User: Here are the two chains for a binder design problem. The binder is an 87-residue minibinder.
Target, a YARHG domain-containing protein from Methyloligella: MRLSATILGLGLAFGGAALSATPAAAYTCGELWWLRNQIYHANGYCFKTRNAINTFGNAGCLYDNANSMPMSTTDRDAVATIKQQERYQGCR
Starting binder: SEEEKKIIEDFKKYIEKGKGKSLSEIKKLAEEFVKKYSDAPKLREVIGKYFAEIIKEEMKKPKPSKDLAYILLAMILVIQDALAKQQ

Here is the predicted structure of the unmutated complex.
Amino acid sequence: MRLSATILGLGLAFGGAALSATPAAAYTCGELWWLRNQIYHANGYCFKTRNAINTFGNAGCLYDNANSMPMSTTDRDAVATIKQQERYQGCR
Amino acid sequence: SEEEKKIIEDFKKYIEKGKGKSLSEIKKLAEEFVKKYSDAPKLREVIGKYFAEIIKEEMKKPKPSKDLAYILLAMILVIQDALAKQQ
């Protein structure tokens, strides 16, 4: 009979309800989101979401479609890597 | 704590060293930093709390730097690799 043990399997050391959450906040979805979009911003992306426009602005942007941005191989690889980290951490 | 303050001070030096460098060079700097501290979970905890402050300070600039994005990304990757090796 260890019903509570399965959920918390832990005192507080486990952080059961937020198993991978709070200490992993080190690389939260928000920070990964910022890293990826800072690269887009530097390449002249015209953001479409309110959050991105509020964060980075669209002044002087050049490209409405991320697929049409002339990103360097380094920038494309960095974005792909960040997206992989976002998937690894369960970001949307 | 005194250990956390030292980690943050060294991390600030890492950031300055990484400015203007290629991603591969920055990754080497991050590897040296992480190797100096044998406790990857502790590094992730301390540096992660500091990431948000770094981003907030960068956003005060008229045009945030792509260099900083690479510098932070490199550290994320190297710490993640170190965590995987420690199991």
């Amino acid at each position: 009979m260890r019903l509570s043990a399965t959920i918390l399997g832990l005192g507080l050391a486990f952080g059961g309800a937020a198993l991978s959450a709070t200490p992993a906040a080190a690389y939260t979805c928000g920070e990964l989101w910022w890293l990826r979009n800072q690269i887009y911003h530097a390449n002249g992306y015209c953001f479409k979401t309110r959050n991105a426009i509020n964060t980075f602005g669209n002044a002087g942007c050049l490209y409405d479609n991320a697929n049409s941005m002339p990103m360097s191989t380094t920038d494309r690889d960095a974005v792909a890597t960040i997206k992989q980290q976002e998937r690894y951490q369960g970001c949307r | 704590s005194e250990e956390e303050k030292k980690i943050i001070e060294d991390f600030k030096k890492y950031i300055e060293k990484g400015k203007g460098k290629s991603l591969s060079e920055i990754k080497k700097l991050a590897e040296e930093f992480v190797k100096k501290y044998s406790d990857a979970p502790k590094l992730r905890e301390v540096i992660g709390k500091y990431f948000a402050e770094i981003i907030k300070e960068e956003m005060k600039k008229p045009k945030p730097s792509k260099d900083l994005a690479y510098i932070l990304l490199a550290m994320i990757l190297v710490i993640q690799d170190a965590l995987a090796k420690q199991q």
What does the binding site look like?

Expert: It is mostly helical, with a greasy strip formed by the target's Trp34, Leu35, Ile39, Ala78 and Ile82. Around it lie polar and charged residues, including Glu31, Gln38, Thr74 and Asp75, with Tyr27 in a loop at one edge. The binder meets this surface mainly with helices 3 and 4 and the loop between them. Every structure and every effect on binding discussed here comes from computation, not from an experiment.

User: Round 1 combines L23F in helix 2 with A69T and A84I in helix 4. What happens?

Expert: In the baseline, Ala69 rests against the target's Gln38, while Leu23 and Ala84 have no steady contact. The set is predicted to be strongly harmful, so the baseline stays. Phe23 only grazes the target's Thr74. Thr69 reaches the target's Leu35 and Ile39, but binder Tyr70 loses its hydrogen bond to the backbone of the target's Asp75, and Lys66 loses its packing there. That weakened polar contact may contribute to the result.

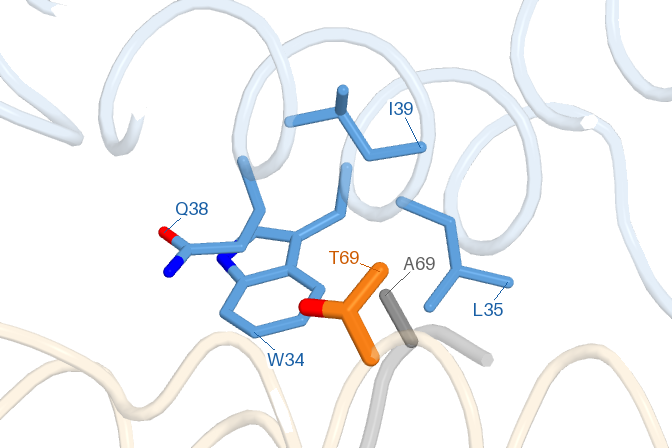
A69T in close-up, with the old side chain gray, the new one orange, and the target's Trp34, Leu35, Gln38 and Ile39 blue. The close-ups each come from a single predicted structure, whose polar contacts are dashed; the description keeps to bonds found in a majority of the models.

User: Round 2 goes back to the starting design and tries I55V and E58A in helix 3, plus L73K in helix 4.

Expert: Ile55 lies against the target's Glu31 and Trp34, Glu58 also covers Trp34, and Leu73 nestles against the target's Ala78 and Ile82. This trio is predicted to be strongly harmful and is dropped. The model no longer places the complex with confidence, so new contacts can't be read. A likely contributor is Lys73, which puts a charge where the target offers greasy side chains.

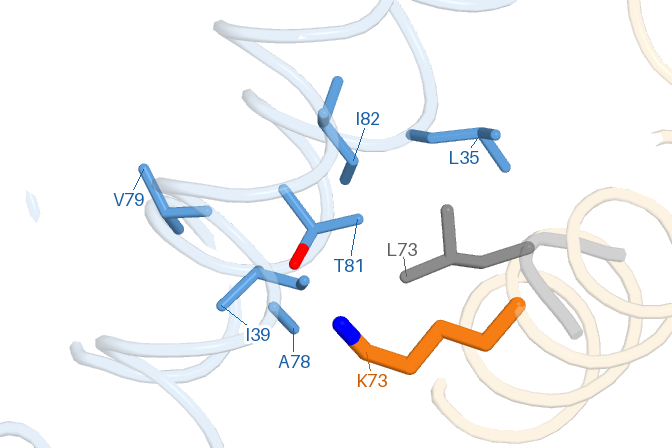
L73K, laid onto the earlier pose, near the target's Leu35, Ile39, Ala78, Val79, Thr81 and Ile82.

User: Round 3 brings L23F back, this time with Y70I and L73I in helix 4.

Expert: Leu23 still has no steady contact. Tyr70 touches the target's Thr74 and Ala78 and hydrogen-bonds to Asp75, through both its side chain and its backbone. Leu73 covers the target's Ala78 and Ile82. Together the three are predicted to be strongly helpful, and all become part of the baseline. Phe23 now packs against the target's Thr74, Asp77, Ala78 and Thr81, and its backbone hydrogen-bonds to Thr74. Ile70 gives up the bonds to Asp75 but gains Ile39, and Ile73 adds Leu35 and Thr81. The wider nonpolar contact probably outweighs the lost hydrogen bonds, though the shares of the three can't be separated.

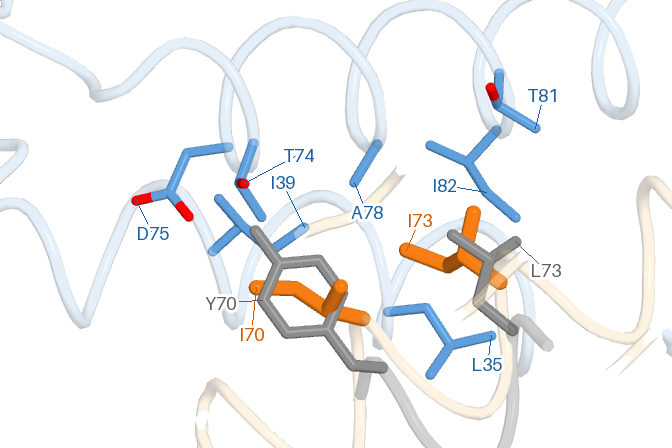
Y70I and L73I beside the target's Leu35, Ile39, Thr74, Asp75, Ala78, Thr81 and Ile82.

User: From that new baseline, round 4 tests F23M, P64G in the loop, and I79A in helix 4.

Expert: Phe23 has the contacts just described. Pro64 sits against the target's Trp34 and Gln38, with a backbone hydrogen bond to Gln38, and Ile79 only brushes Tyr27. The combination is predicted to be strongly harmful, and the baseline is unchanged. No reliable placement remains to show new contacts. Glycine is more flexible than proline, which may loosen the loop, but the blame can't be assigned to one mutation.

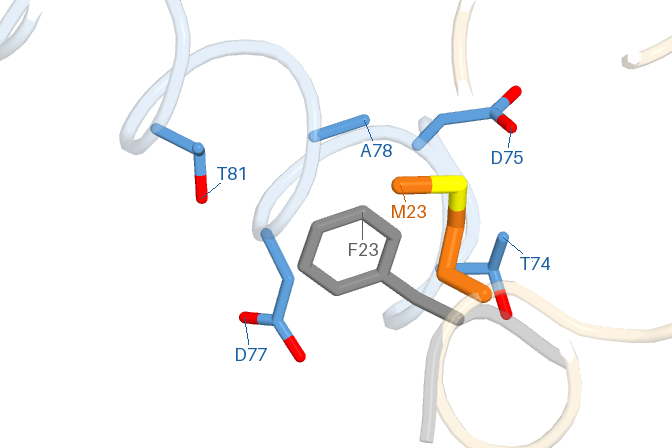
F23M, laid onto the earlier pose, near the target's Thr74, Asp75, Asp77, Ala78 and Thr81.

User: Round 5 puts a small polar residue at the same place: F23S, with E45R in helix 3 and I79P in helix 4.

Expert: Phe23 and Ile79 are as before, and Glu45 has no steady contact with the target. This set too is predicted to be strongly harmful, so none of it is kept. The binding pose becomes uncertain. Proline inside a helix tends to disrupt it, so I79P may matter even though Ile79 touches little; losing the Phe23 ring could matter as well.

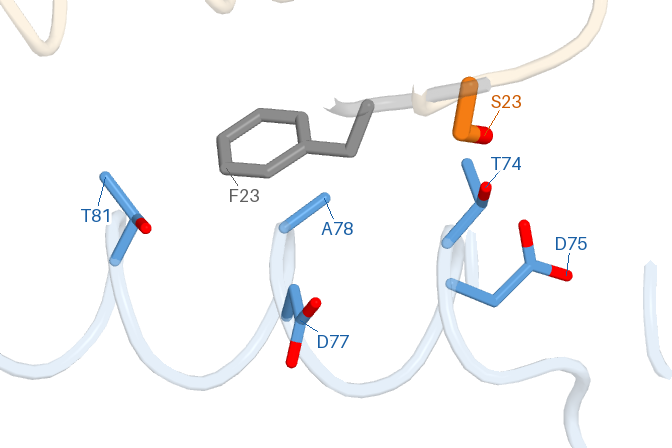
F23S, laid onto the earlier pose, near the target's Thr74, Asp75, Asp77, Ala78 and Thr81.

User: Round 6 keeps an aromatic ring with F23Y, and adds E45Q.

Expert: Phe23 still packs against the target's Thr74, Asp77, Ala78 and Thr81, and Glu45 still has no steady partner. Even so, the pair is predicted to be strongly harmful and is rejected. The model offers no dependable pose, and the earlier contacts don't explain why so mild a change costs so much.

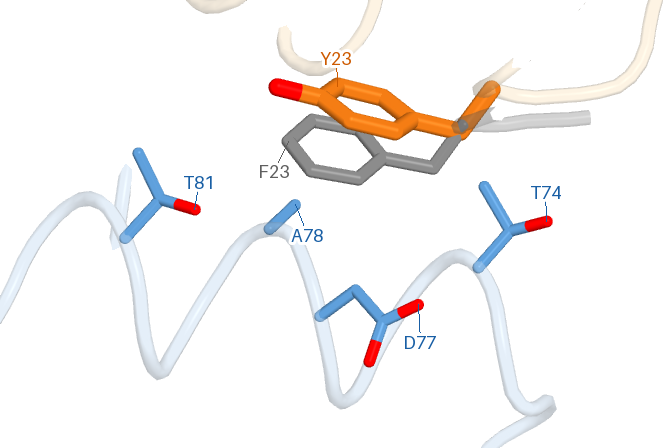
F23Y near the target's Thr74, Asp77, Ala78 and Thr81.

User: Round 7 moves to the loop and helix 4: P64K, A69K and I70V.

Expert: Pro64 holds the target's Trp34 and Gln38, Ala69 touches Gln38, and Ile70 covers Ile39, Thr74 and Ala78. Their replacement is predicted to be strongly harmful, and the baseline stands. The modelled interface loses its confidence. Two added lysines bring charge and bulk close to a largely nonpolar patch, a plausible cause, with I70V as a possible accomplice.

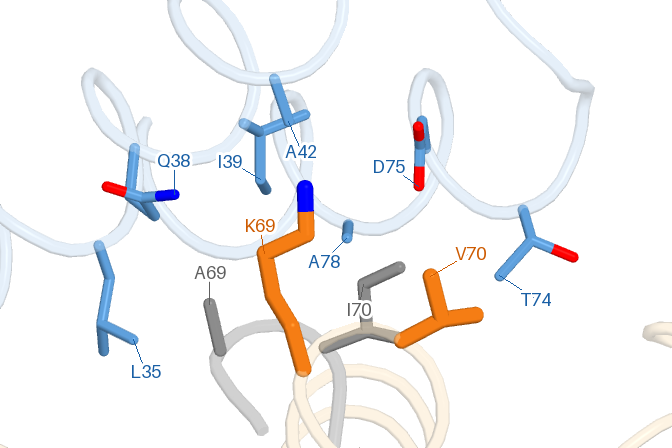
I70V and A69K near the target's Leu35, Gln38, Ile39, Ala42, Thr74, Asp75 and Ala78.

User: Round 8 repeats I70V without the lysines, but with E58D in helix 3.

Expert: Ile70 has the same three neighbors on the target, and Glu58 lies along Trp34. The result is again predicted to be strongly harmful, so neither is carried forward. No trustworthy contacts come out of the model. Both new side chains are one carbon shorter, so lost reach is a reasonable guess, but neither mutation is tested alone.

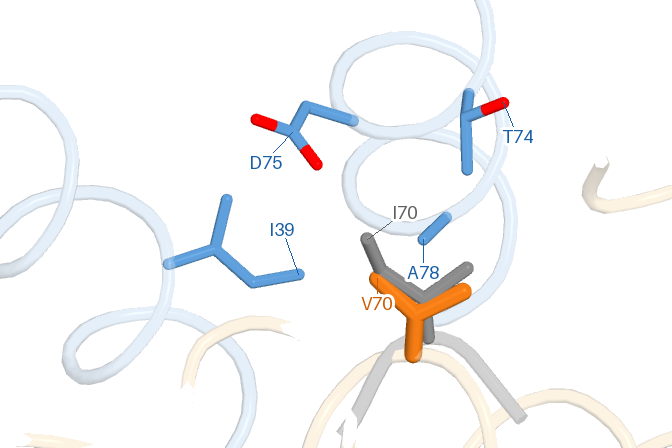
I70V near the target's Ile39, Thr74, Asp75 and Ala78.

User: Round 9 changes helix 3 only: K49Q, A52M and M59R.

Expert: Lys49 has no steady contact, Ala52 just skims the target's Glu31, and Met59 packs against Trp34. As a group these are predicted to be strongly harmful, and the baseline remains. The new arrangement can't be placed with confidence. The larger Met52 may crowd the spot near Glu31, though this is only one candidate among three.

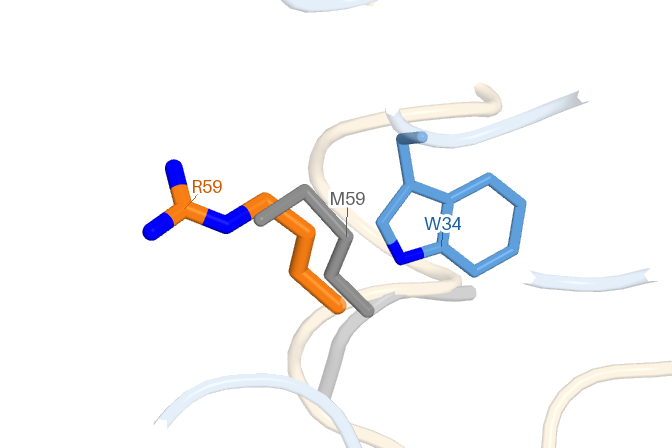
M59R, laid onto the earlier pose, near the target's Trp34.

User: Round 10 has E45D and F51R in helix 3, with A69K again in helix 4.

Expert: Glu45 has no steady contact, Phe51 packs against the target's Tyr27, and Ala69 touches Gln38. The three are predicted to be strongly harmful and are discarded, with no clear pose to inspect. F51R swaps a greasy ring for a charge, and A69K adds another charge beside the nonpolar strip; either could contribute.

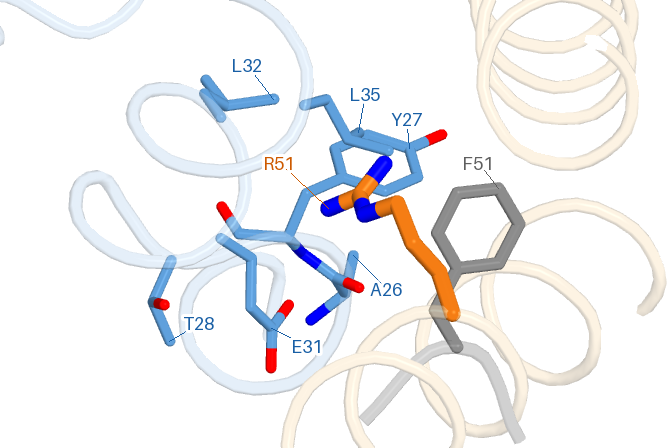
F51R, laid onto the earlier pose, near the target's Ala26, Tyr27, Thr28, Glu31, Leu32 and Leu35.

User: Round 11 returns to A69T and A84I, now with M59Q in helix 3.

Expert: Ala69 touches the target's Gln38, Met59 packs against Trp34, and Ala84 has no steady contact. On this baseline, the set is predicted to be helpful, and all three mutations are kept. Gln59 still covers Trp34. Thr69 packs against the target's Leu35 and Ile39 and hydrogen-bonds to Gln38, while Ile84 remains without a contact. A few neighboring contacts thin out, including that of Ile70 with Ala78. The added bond to Gln38 may help, since threonine can offer both a methyl group and a hydroxyl.

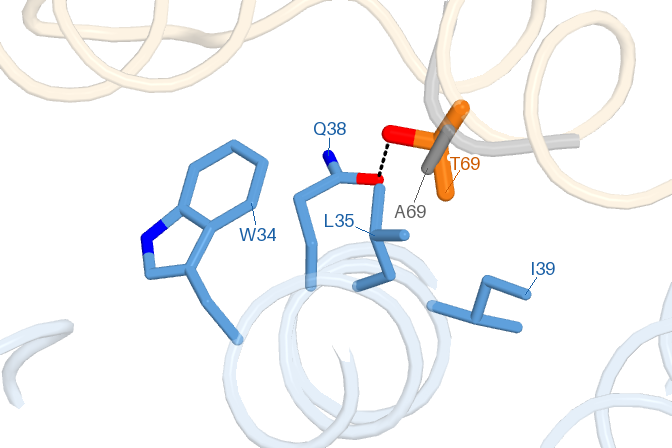
A69T near the target's Trp34, Leu35, Gln38 and Ile39.

User: Round 12 starts there and tries A52E and Q59K in helix 3, with I70L in helix 4.

Expert: Ala52 skims the target's Glu31, Gln59 packs against Trp34, and Ile70 now touches Ile39 and Thr74. This trio is predicted to be harmful, though less severely than most of the rejected sets, and the baseline holds. Lys59 keeps Trp34, but Leu70 keeps only Thr74. Glu52 sits close to the target's Glu31, and repulsion between the two negative charges is a likely part of the cost.

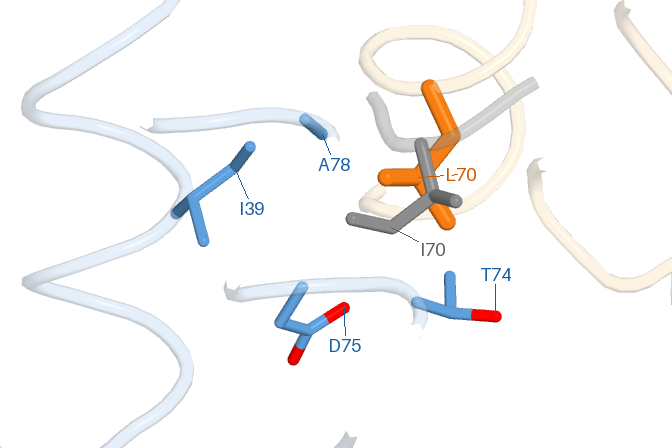
I70L near the target's Ile39, Thr74, Asp75 and Ala78.

User: Round 13 pairs P64S in the loop with I73K in helix 4.

Expert: Pro64 keeps its packing on the target's Trp34 and Gln38 and its backbone bond to Gln38. Ile73 is surrounded by Leu35, Ala78, Thr81 and Ile82. The pair is predicted to be strongly harmful and goes no further; the model can't settle on a binding pose. As with the earlier lysine at position 73, a charge facing a greasy pocket is the likeliest problem, though P64S may add to it.

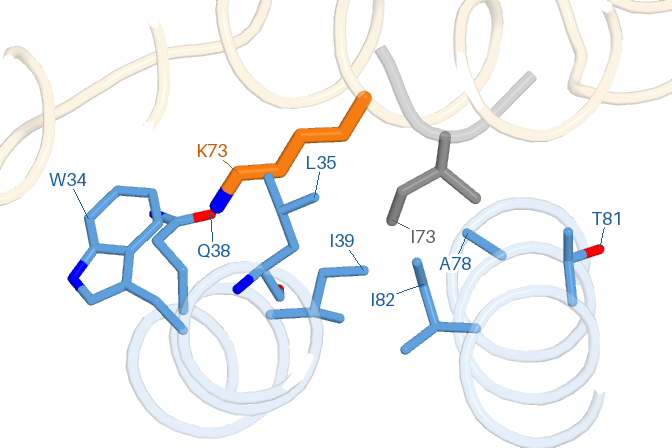
I73K, laid onto the earlier pose, near the target's Trp34, Leu35, Gln38, Ile39, Ala78, Thr81 and Ile82.

User: Round 14 stays in helix 4 with L72F and I76N.

Expert: Leu72 makes slight contact with the target's Leu35, while Ile76 packs against Tyr27 and Gln85. Their exchange is predicted to be strongly harmful, leaving the baseline as it was. Here new contacts can be read: Phe72 gains a backbone hydrogen bond to the target's Tyr27, and Asn76 keeps Tyr27 but loses Gln85. Elsewhere, binder Arg44 lets go of Tyr27, Glu58 of Trp34, and Ile70 of Ile39. The new bond apparently doesn't repay that wider loss of packing.

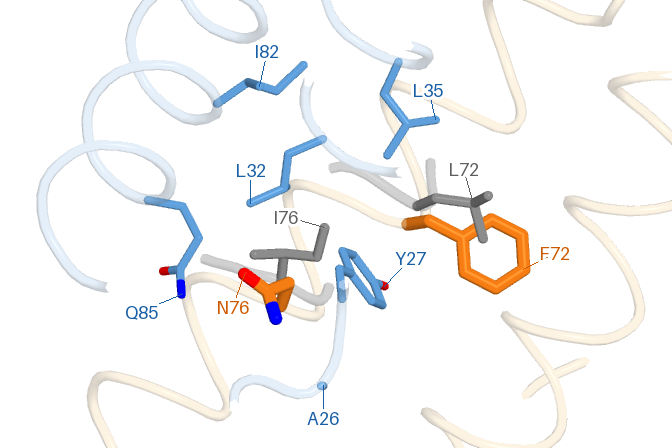
I76N and L72F near the target's Ala26, Tyr27, Leu32, Leu35, Ile82 and Gln85.

User: Round 15 uses G48S and E58Y in helix 3, and T69N in helix 4.

Expert: Gly48 lightly meets the target's Ala26, Glu58 lies on Trp34, and Thr69 packs against Leu35 and Ile39 while bonding to Gln38. Changing all three is predicted to be strongly harmful, so the baseline is retained. The pose is no longer dependable. Asn69 lacks threonine's methyl group, which may weaken the nonpolar side of that contact, but the other two changes are equally open to suspicion.

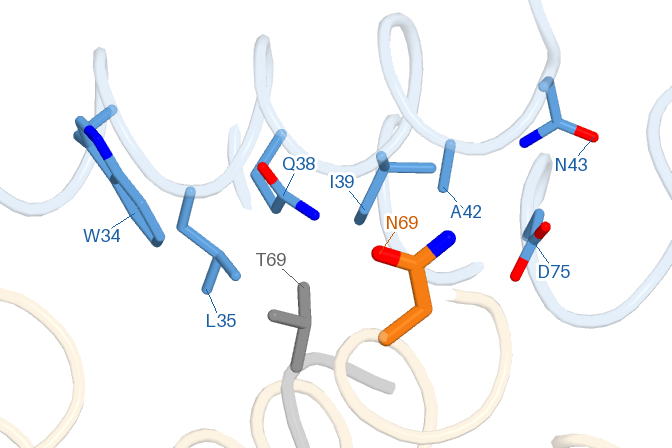
T69N near the target's Trp34, Leu35, Gln38, Ile39, Ala42, Asn43 and Asp75.

User: Round 16 tries F23N in helix 2, with K66R and I79W in helix 4.

Expert: Phe23 has its packing and backbone bond at the target's Thr74. Lys66 forms a salt bridge with Asp75 and also touches Ala42, and Ile79 brushes Tyr27. The combination is predicted to be strongly harmful and is set aside, with no confident contacts left. Asparagine is polar and has no ring, so it can't replace the nonpolar surface of Phe23. K66R keeps the positive charge, so charge loss is not the explanation there.

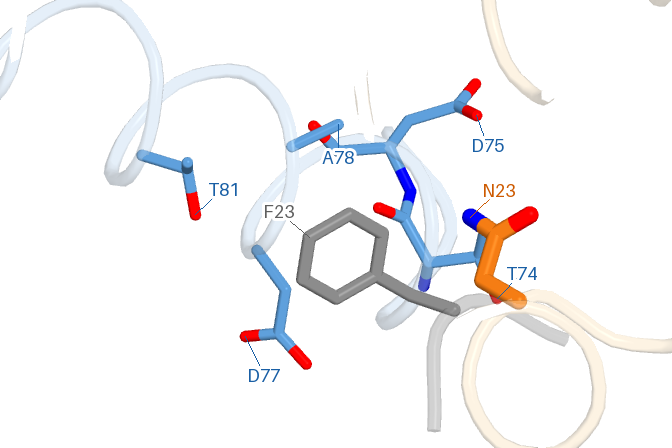
F23N, laid onto the earlier pose, near the target's Thr74, Asp75, Asp77, Ala78 and Thr81.

User: Round 17 is I55T in helix 3 and T69I in helix 4.

Expert: Ile55 packs against the target's Glu31, Trp34 and Leu35, and Thr69 has Leu35, Ile39 and its bond to Gln38. The two together are predicted to be strongly harmful, and neither is adopted. Reliable placement is lost. Ile69 can't make the side-chain hydrogen bond to Gln38, while Thr55 is less greasy than isoleucine, so polarity seems mismatched at both places.

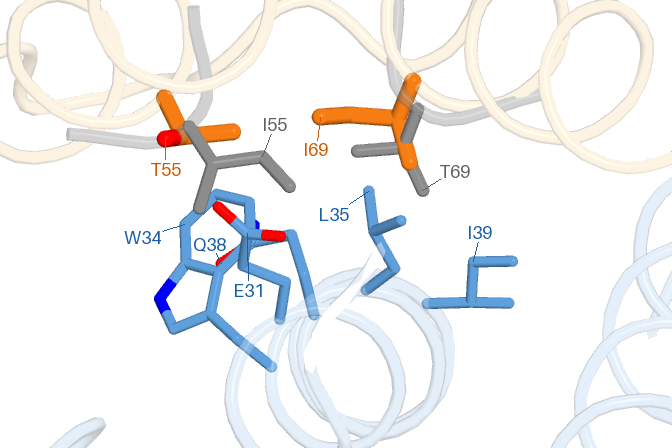
T69I and I55T near the target's Glu31, Trp34, Leu35, Gln38 and Ile39.

User: Round 18 tests E58T in helix 3, plus K66H and I73F in helix 4.

Expert: Glu58 lies on the target's Trp34, Lys66 bridges to Asp75, and Ile73 fills the space among Leu35, Ala78, Thr81 and Ile82. These mutations are predicted to be strongly harmful, so the baseline is kept. No firm pose survives. Phe73 remains nonpolar but is bulkier, so it may not fit where isoleucine does; histidine, usually less charged than lysine, may also weaken the link to Asp75.

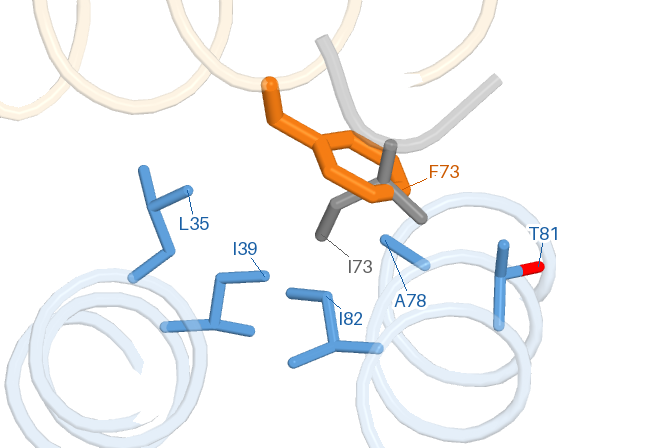
I73F near the target's Leu35, Ile39, Ala78, Thr81 and Ile82.

User: Round 19 changes two helix 3 positions near the target's Tyr27: R44Q and F51I.

Expert: Arg44 packs against the target's Ala26 and Tyr27, and Phe51 against Tyr27. The pair is predicted to be helpful, and both mutations enter the baseline. Gln44 keeps both of its neighbors, whereas Ile51 makes only slight contact with Tyr27. The contacts don't explain the gain, since nothing new appears.

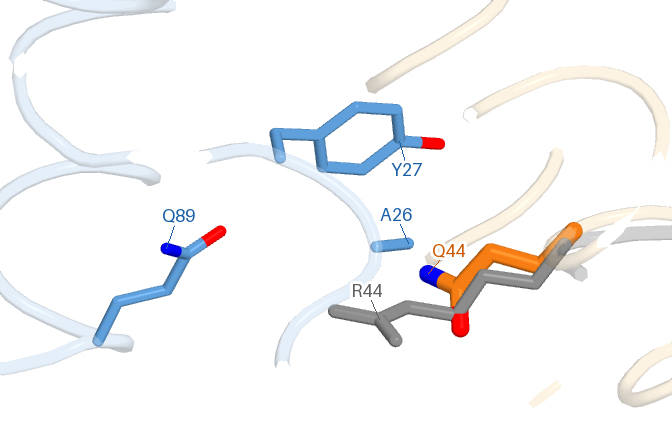
R44Q near the target's Ala26, Tyr27 and Gln89.

User: Which design is best overall, and what does this target want from a binder?

Expert: The baseline after round 19 is the overall best, and it is predicted to be far better than the starting design. It carries L23F, R44Q, F51I, M59Q, A69T, Y70I, L73I and A84I.
Final binder: SEEEKKIIEDFKKYIEKGKGKSFSEIKKLAEEFVKKYSDAPKLQEVIGKYIAEIIKEEQKKPKPSKDLTIILIAMILVIQDALIKQQ

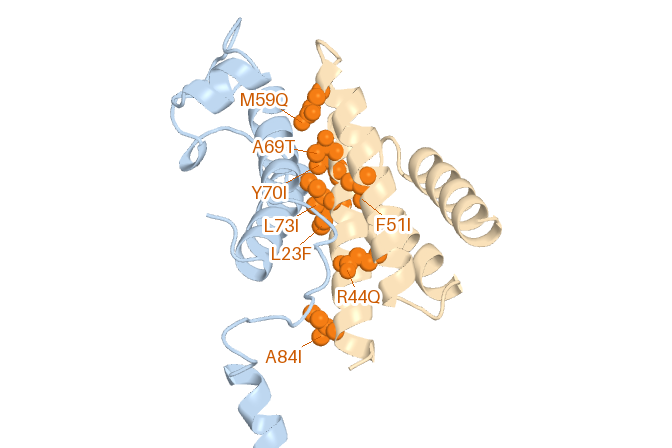
The whole final complex, target pale blue and binder pale orange, with the side chains that differ from the start as orange spheres.

The predictions favor a nonpolar core on helix 4. Position 73 does best with isoleucine among the target's Leu35, Ala78, Thr81 and Ile82; sets with lysine or phenylalanine there fail. Ile70 suits Ile39 and Thr74, while sets with valine or leucine lose. Ile76 covers Tyr27 and Gln85, and Ile55 on helix 3 covers Glu31, Trp34 and Leu35.

Phe23 adds packing around the target's Thr74 and Ala78, but it needs the right surroundings: it appears in a losing set in round 1 and a winning one in round 3. Sets replacing it with methionine, serine, tyrosine or asparagine all do badly.

Polar contacts belong at particular spots. Thr69 combines packing with a hydrogen bond to Gln38, although it too depends on its partners. Lys66 pairs with Asp75, and the arginine and histidine sets give no reason to change it. Pro64 is worth keeping in the loop by Trp34 and Gln38. Glu58 and Gln59 both cover Trp34, and near Tyr27, Gln44 and Ile51 are favored.

The things to avoid are charges facing the greasy strip, a negative charge beside Glu31, and proline within helix 4. These remain cautious lessons, because every round changes at least two residues and no mutation is ever tested alone.